# Designing a minibinder against a ribonuclease P protein

The target is the ribonuclease P protein component from Chloroflexota.

Target sequence: MRGEQYLTKNKQYEAVYHNGNYQAGKELVFRILPNGLDFSRCGIVVSRNVGKAVVRNKVKRRVREILGKITLHPGFDIVVIARASAAEAKYSEIKKTAEDILLRAGLLAGEYEGSSSKTD

Starting minibinder: NKRLTPKLKLKVKIKSPGLEMSTDIEVEGDTAEEAADKAEKEFKKFMKEFKKRVKKMKFNKKELKEVKAKYEKVVDDFTIRAAIFLRKFND

Every structure and binding outcome described here is predicted by computer, and none is measured.

## The far end of helix 2

We begin with I84M, in the binder's second helix, which is predicted to be harmless. Ile84 rests against the target's Tyr13 and Glu14 and makes a backbone hydrogen bond to Asn10. The longer methionine keeps the first two contacts and reaches Tyr17, but loses the hydrogen bond. The trade appears even, and the starting design remains our baseline, the best design so far.

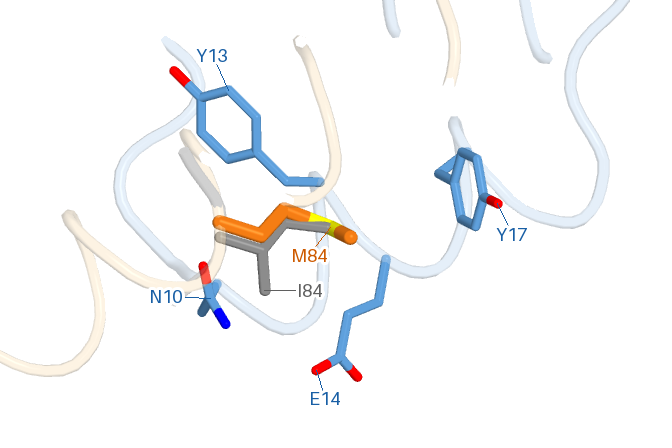
I84M beside target Asn10, Tyr13, Glu14 and Tyr17, with the old side chain in gray, the new one in orange and target residues in blue. These views use one predicted model apiece and draw its polar contacts as dashes; the description keeps to bonds found in a majority of the models.

The next mutant pairs K44Y, in helix 1, with I84L, and it underperforms in silico. Tyr44 leans on the target's Asn49 and hydrogen-bonds to it, where lysine only grazed it. Leu84 keeps isoleucine's contacts, and the binder's Arg87 gains a hydrogen bond to target Asn10. These contacts don't explain the decline. Both substitutions are dropped.

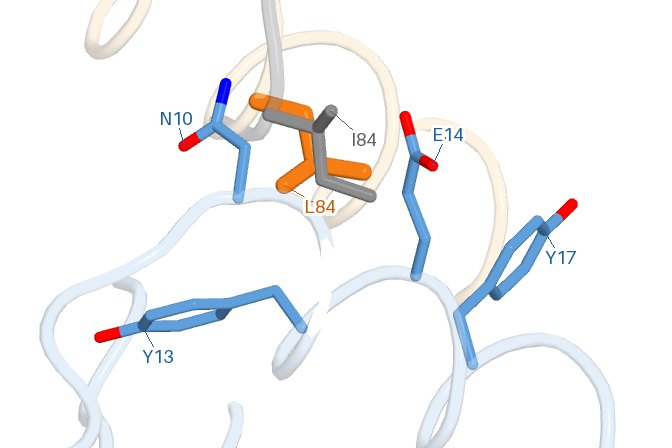
I84L with target Asn10, Tyr13, Glu14 and Tyr17.

## Around the target's arginines

A82V, in helix 2, makes no real difference to predicted binding. Alanine and valine alike only brush the target's Arg48. Over in helix 1, the binder's Glu40 loses its packing and salt bridge with that arginine, which suggests that this charge pair is dispensable. We keep the baseline.

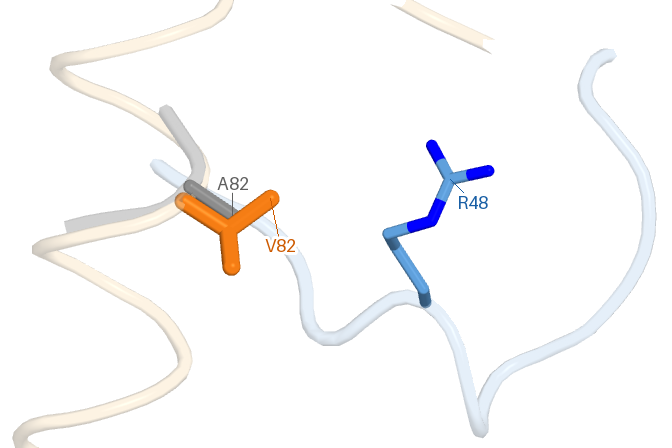
A82V near target Arg48.

Now take E33Y with D77Y, a combination predicted to be very harmful. Glu33, in helix 1, forms salt bridges with the target's Arg48 and Arg56, and tyrosine hardly reaches either. In helix 2, Tyr77 still lies against target Tyr17 and adds a backbone hydrogen bond to it, but gives up aspartate's salt bridge to Arg31. Removing acids that face arginines is the likely problem, though we can't divide the blame.

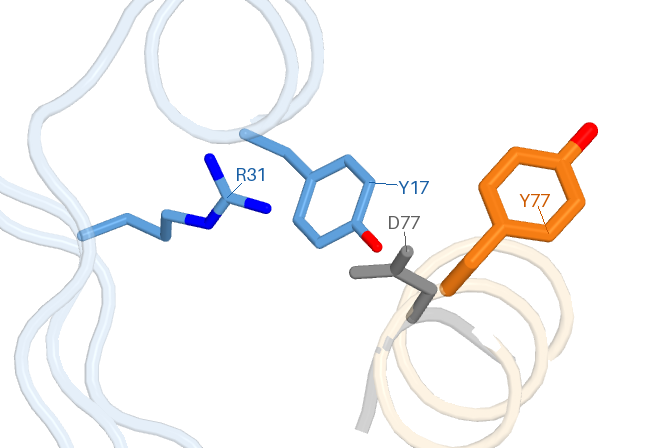
D77Y with target Tyr17 and Arg31.

E72D and D77E, both in helix 2, together underperform in silico. The charges are conserved, but the reach changes. Asp72 falls short of the packing and salt bridge that glutamate makes with the target's Arg83. Glu77 stays against target Tyr17 but loses the bridge to Arg31. A salt bridge needs geometry as well as charge, and one or both of these losses may account for the result.

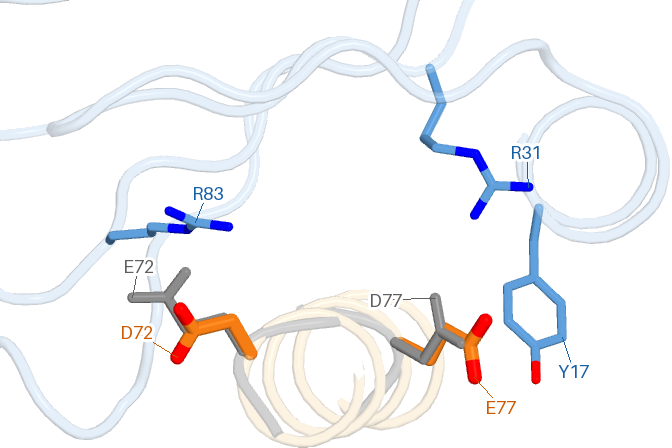
D77E and E72D with target Tyr17, Arg31 and Arg83.

On its own, E40N is predicted to be helpful. This helix 1 position gives up its salt bridge to the target's Arg48, yet asparagine still nestles against that arginine and adds a hydrogen bond to Asn49. The binder's Ala36 also settles against Arg48, and its Thr79 against target Val46. With binder Glu33 and Asp37 already pairing with Arg48, a shorter, neutral hydrogen-bonding group may be more useful than another acid. This mutant becomes the baseline.

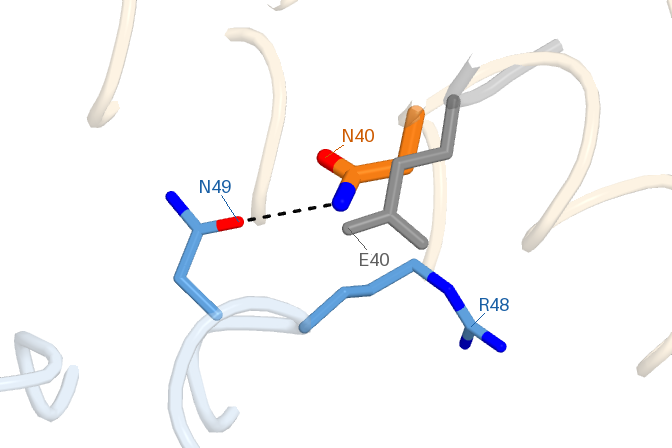
E40N with target Arg48 and Asn49.

From there, E33N with N40R is predicted to be harmful. Asn33 has no lasting contact with the target, so the bridges to Arg48 and Arg56 disappear. Arg40 loses the hydrogen bond to target Asn49 and puts a positive charge beside Arg48, while the recent Ala36 and Thr79 contacts vanish. Either substitution could make this basic patch less welcoming, and neither is kept.

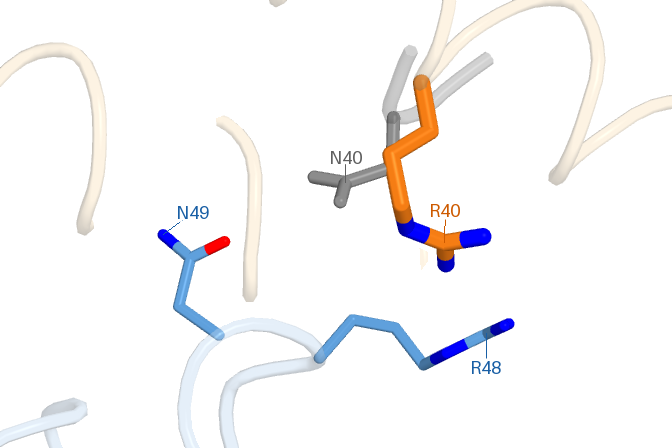
N40R with target Arg48 and Asn49.

## The central face and its borders

K73I, in helix 2, underperforms badly in silico. Lys73 lies along the target's Tyr22, close to the like charge of Arg31, so removing its charge might seem attractive. But isoleucine makes no lasting contact, the binder shifts on the target, and its Asp77 loses both Tyr17 and Arg31. Lysine's long, flexible chain may help seat the helix in a way that a short, branched one cannot.

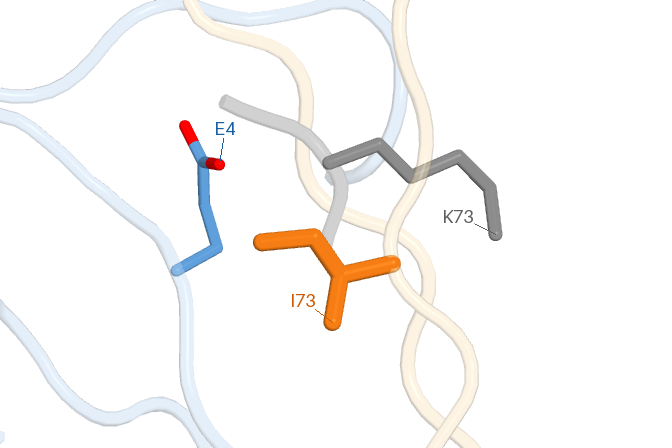
K73I, with the old binder laid onto the new pose and target Glu4 drawn.

K44Y returns, this time alone, and is predicted to be harmless. Tyrosine again turns a glancing contact with the target's Asn49 into packing and a hydrogen bond, without any evident benefit, so Lys44 stays. This points toward I84L, or the combination, as the earlier difficulty, although the baseline has changed since then.

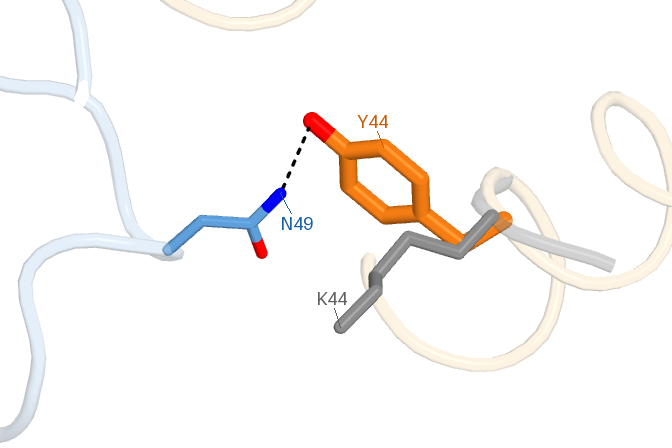
K44Y beside target Asn49.

Next come E33D and I80A, and the predicted harm is large. The shorter Asp33 keeps a salt bridge to the target's Arg48 but loses Arg56, and the binder's Asn40 loses its contacts too. In helix 2, Ile80 sits among target Tyr17, Val79 and Ile81, and alanine no longer reaches Val79. An underfilled hydrophobic patch and a weakened polar network are both plausible causes.

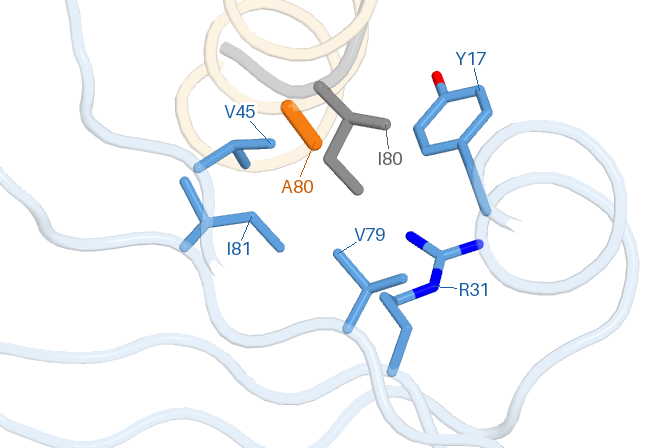
I80A with target Tyr17, Arg31, Val45, Val79 and Ile81.

The mutant carrying I80E and I84T also underperforms severely in silico. It has no reliably predicted placement on the target, so there are no new contacts to read. Glutamate would bring a charge into the greasy patch that Ile80 occupies, and threonine would offer the target's Tyr13 less nonpolar surface than Ile84 does. Either could undermine the interface.

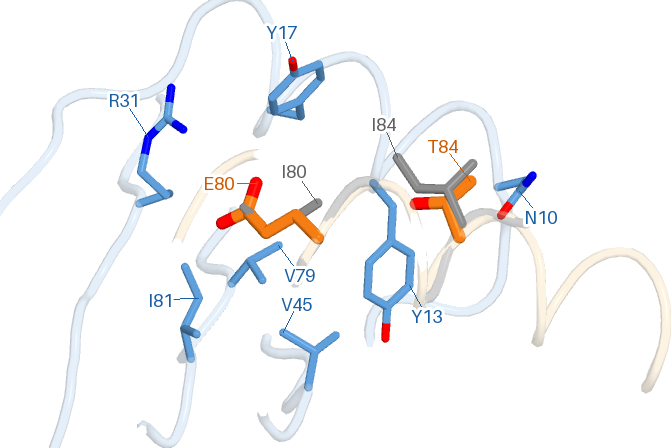
I80E and I84T laid onto the earlier design's pose, with target residues including Tyr13, Tyr17, Val45, Val79 and Ile81.

D76L, in helix 2, is predicted to be very harmful by itself. Asp76 touches the target's Tyr22 and Val29, hydrogen-bonds to Tyr22 and forms a salt bridge with Arg83. Leucine contacts target Val29 and Ile81 but can make neither polar interaction, and the binder's Lys73 comes away from Tyr22. Extra hydrophobic contact appears to be a poor replacement for this carboxylate.

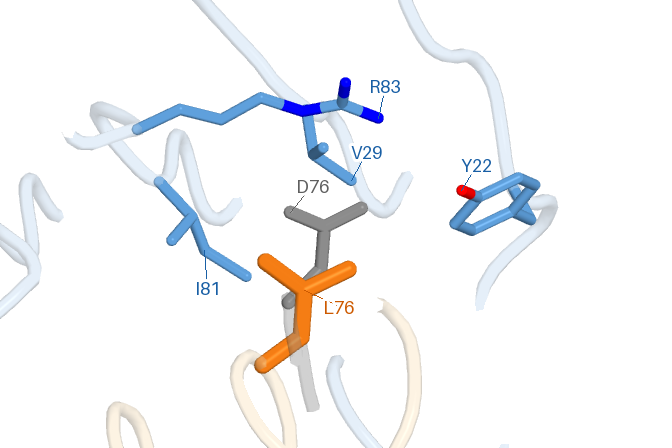
D76L with target Tyr22, Val29, Ile81 and Arg83.

With I80L and L86V, the design outperforms the baseline in silico. Leu80 keeps the target's Tyr17, Val79 and Ile81 and also reaches Val45. Position 86, further along helix 2, only skims target Arg48 before and after. The binder's Thr79 loses target Val45 and Val46, and its Ile84 loses the backbone bond to Asn10. Fuller packing by Leu80 is a reasonable explanation, but neither substitution is tested alone. Both go into the new baseline.

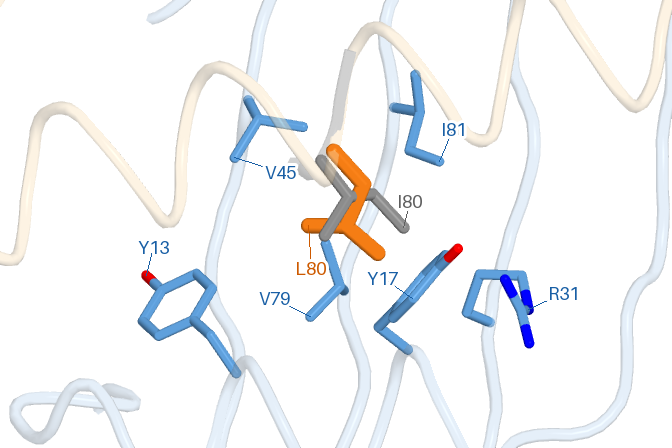
I80L with target Tyr13, Tyr17, Arg31, Val45, Val79 and Ile81.

## The outer surface and the polar contacts

E49K in helix 1 and V67A in helix 2 leave predicted binding about where it was. Neither position holds a contact with the target, before or after. Elsewhere, the binder's Glu72 lets go of target Arg83 without apparent cost, so that salt bridge looks optional. The baseline stands.

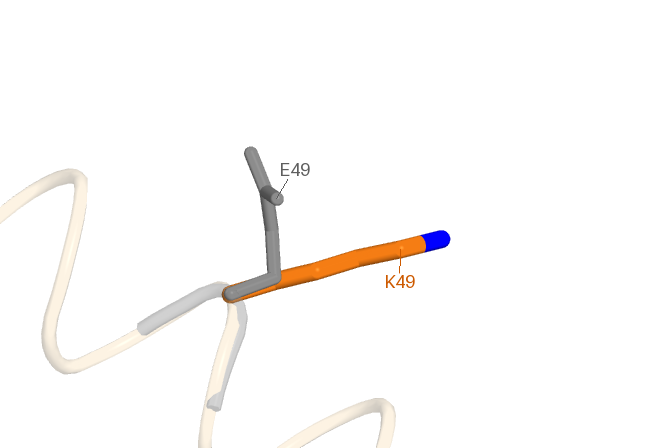
E49K, with no target residue close enough to be drawn.

T5K and L8F, in a loop and the binder's first strand, are likewise predicted to be harmless. Neither site engages the target. The binder's Arg81 trades its hydrogen bond to target Tyr17 for a salt bridge to Glu14, and its Lys44 moves against Asn49. These adjustments bring no net gain, and we keep neither substitution.

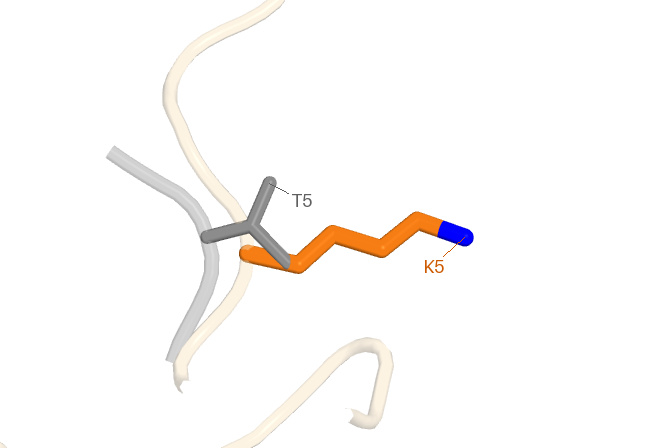
T5K, with no target residue near enough to appear.

Combining E72D with K88Y has a neutral predicted effect, so the baseline is unchanged. Asp72 again loses the salt bridge to the target's Arg83, while position 88, near the end of helix 2, only brushes target Asn10 as either residue. Since E72D is tolerated here, D77E becomes the likelier cause of the earlier decline, though the backgrounds differ.

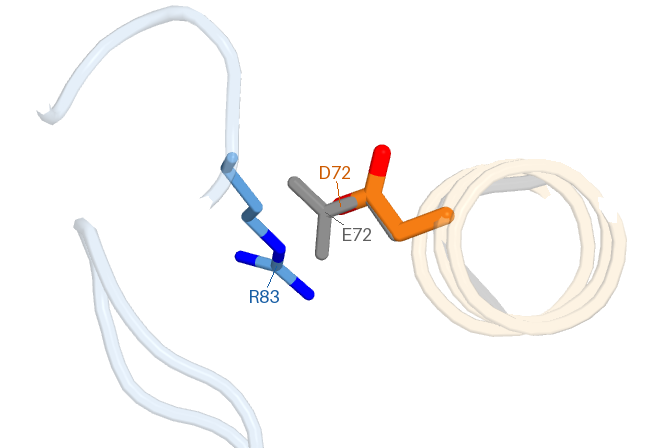
E72D near target Arg83.

D76Y falls far below the baseline in silico. The ring lies against the target's Tyr22, Val29 and Ile81, but the hydrogen bond to Tyr22 and the salt bridge to Arg83 are gone. The binder's Lys73 loses target Tyr22, and its Leu80 loses Val45. Leucine and tyrosine thus give up the same polar interactions, which suggests that this site needs a compact acid.

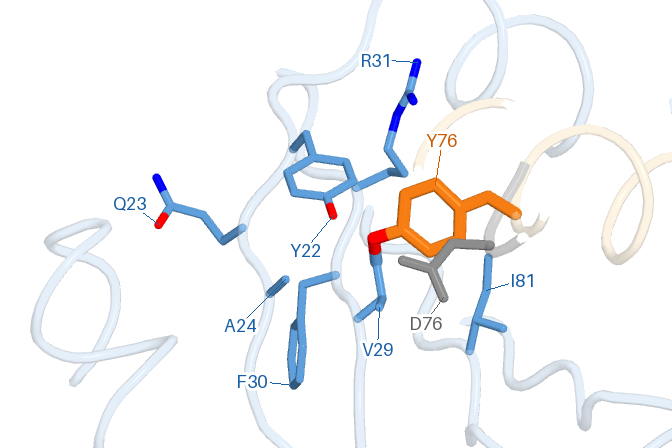
D76Y among target residues including Tyr22, Val29, Arg31 and Ile81.

For A82V with F85L, both in helix 2, the prediction is essentially no change. Position 82 remains at the fringe of the target's Arg48, and neither residue at 85 engages the target. These modest nonpolar swaps seem to leave the binding face alone, and they are not carried forward.

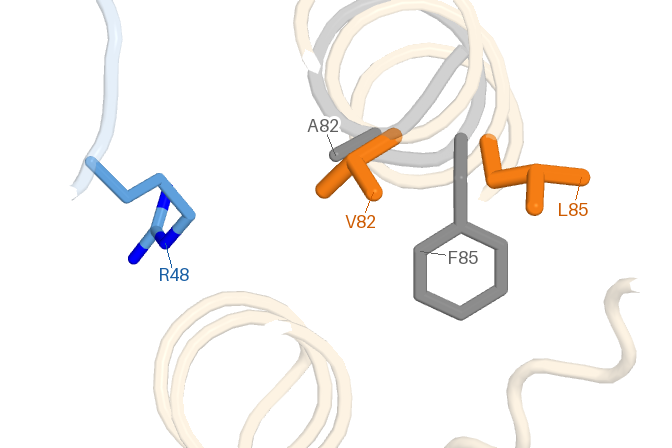
A82V and F85L, with target Arg48.

E33Q together with R87S is predicted to be harmful. Gln33 still hydrogen-bonds to the target's Arg48 and Arg56, but without a charge it cannot form salt bridges. In helix 2, Arg87 lies against target Tyr13 and hydrogen-bonds to the backbone of Thr8, and the short serine exchanges both for a hydrogen bond to Asn10. The lost charge pairing, the lost reach or both may be responsible.

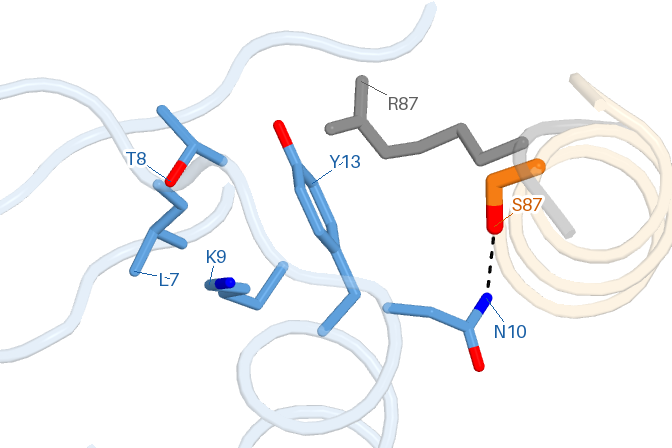
R87S with target Leu7, Thr8, Lys9, Asn10 and Tyr13.

## The whole interface

The best design carries E40N, I80L and L86V. It far outperforms the starting design in silico, and its interface is predicted with confidence.

Final minibinder: NKRLTPKLKLKVKIKSPGLEMSTDIEVEGDTAEEAADKANKEFKKFMKEFKKRVKKMKFNKKELKEVKAKYEKVVDDFTLRAAIFVRKFND

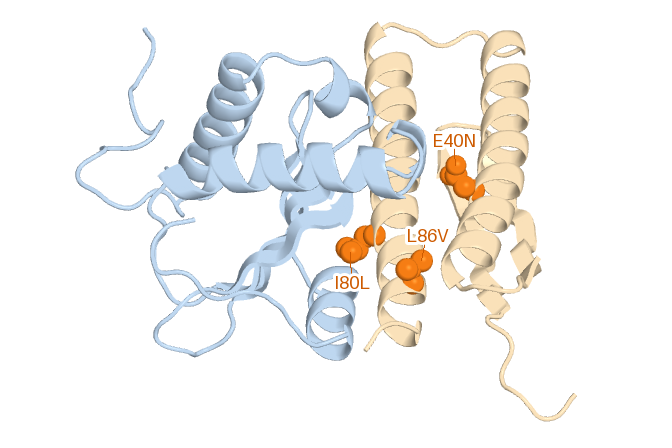
The final complex, with the target in pale blue, the binder in pale orange and the side chains that differ from the start as orange spheres.

So what does this target want? The predictions favor a helix that lays nonpolar side chains across its strands and the neighboring helix. Leucine at binder position 80 meets target Tyr17, Val45, Val79 and Ile81, flanked by the binder's Thr79 and Ala83. Position 84 suits isoleucine or methionine against target Tyr13, Glu14 and Tyr17. Mutants that put small or polar residues into this core fare very poorly, although each carries two substitutions.

Around the core, the predictions favor acids of the right length. The clearest case is the binder's Asp76, which bonds to target Tyr22 and Arg83. Binder Asp77 pairs with target Arg31, Glu33 with Arg48 and Arg56, and Asp37 with Arg48. Every mutant altering position 33 or 77 does worse, though always with another substitution present, and Asp37 is never varied. Not every acid is needed: Glu72's bridge seems expendable, and position 40 does better with a neutral asparagine that reaches target Asn49.

The predictions also favor keeping the long Lys73 against target Tyr22 and, less certainly, Arg87 against Tyr13 and Thr8. They argue against trading Asp76 for a bulkier uncharged residue, burying a charge at position 80, or placing positive charge beside the target's Arg48. The substitutions tried away from the binding face make little predicted difference.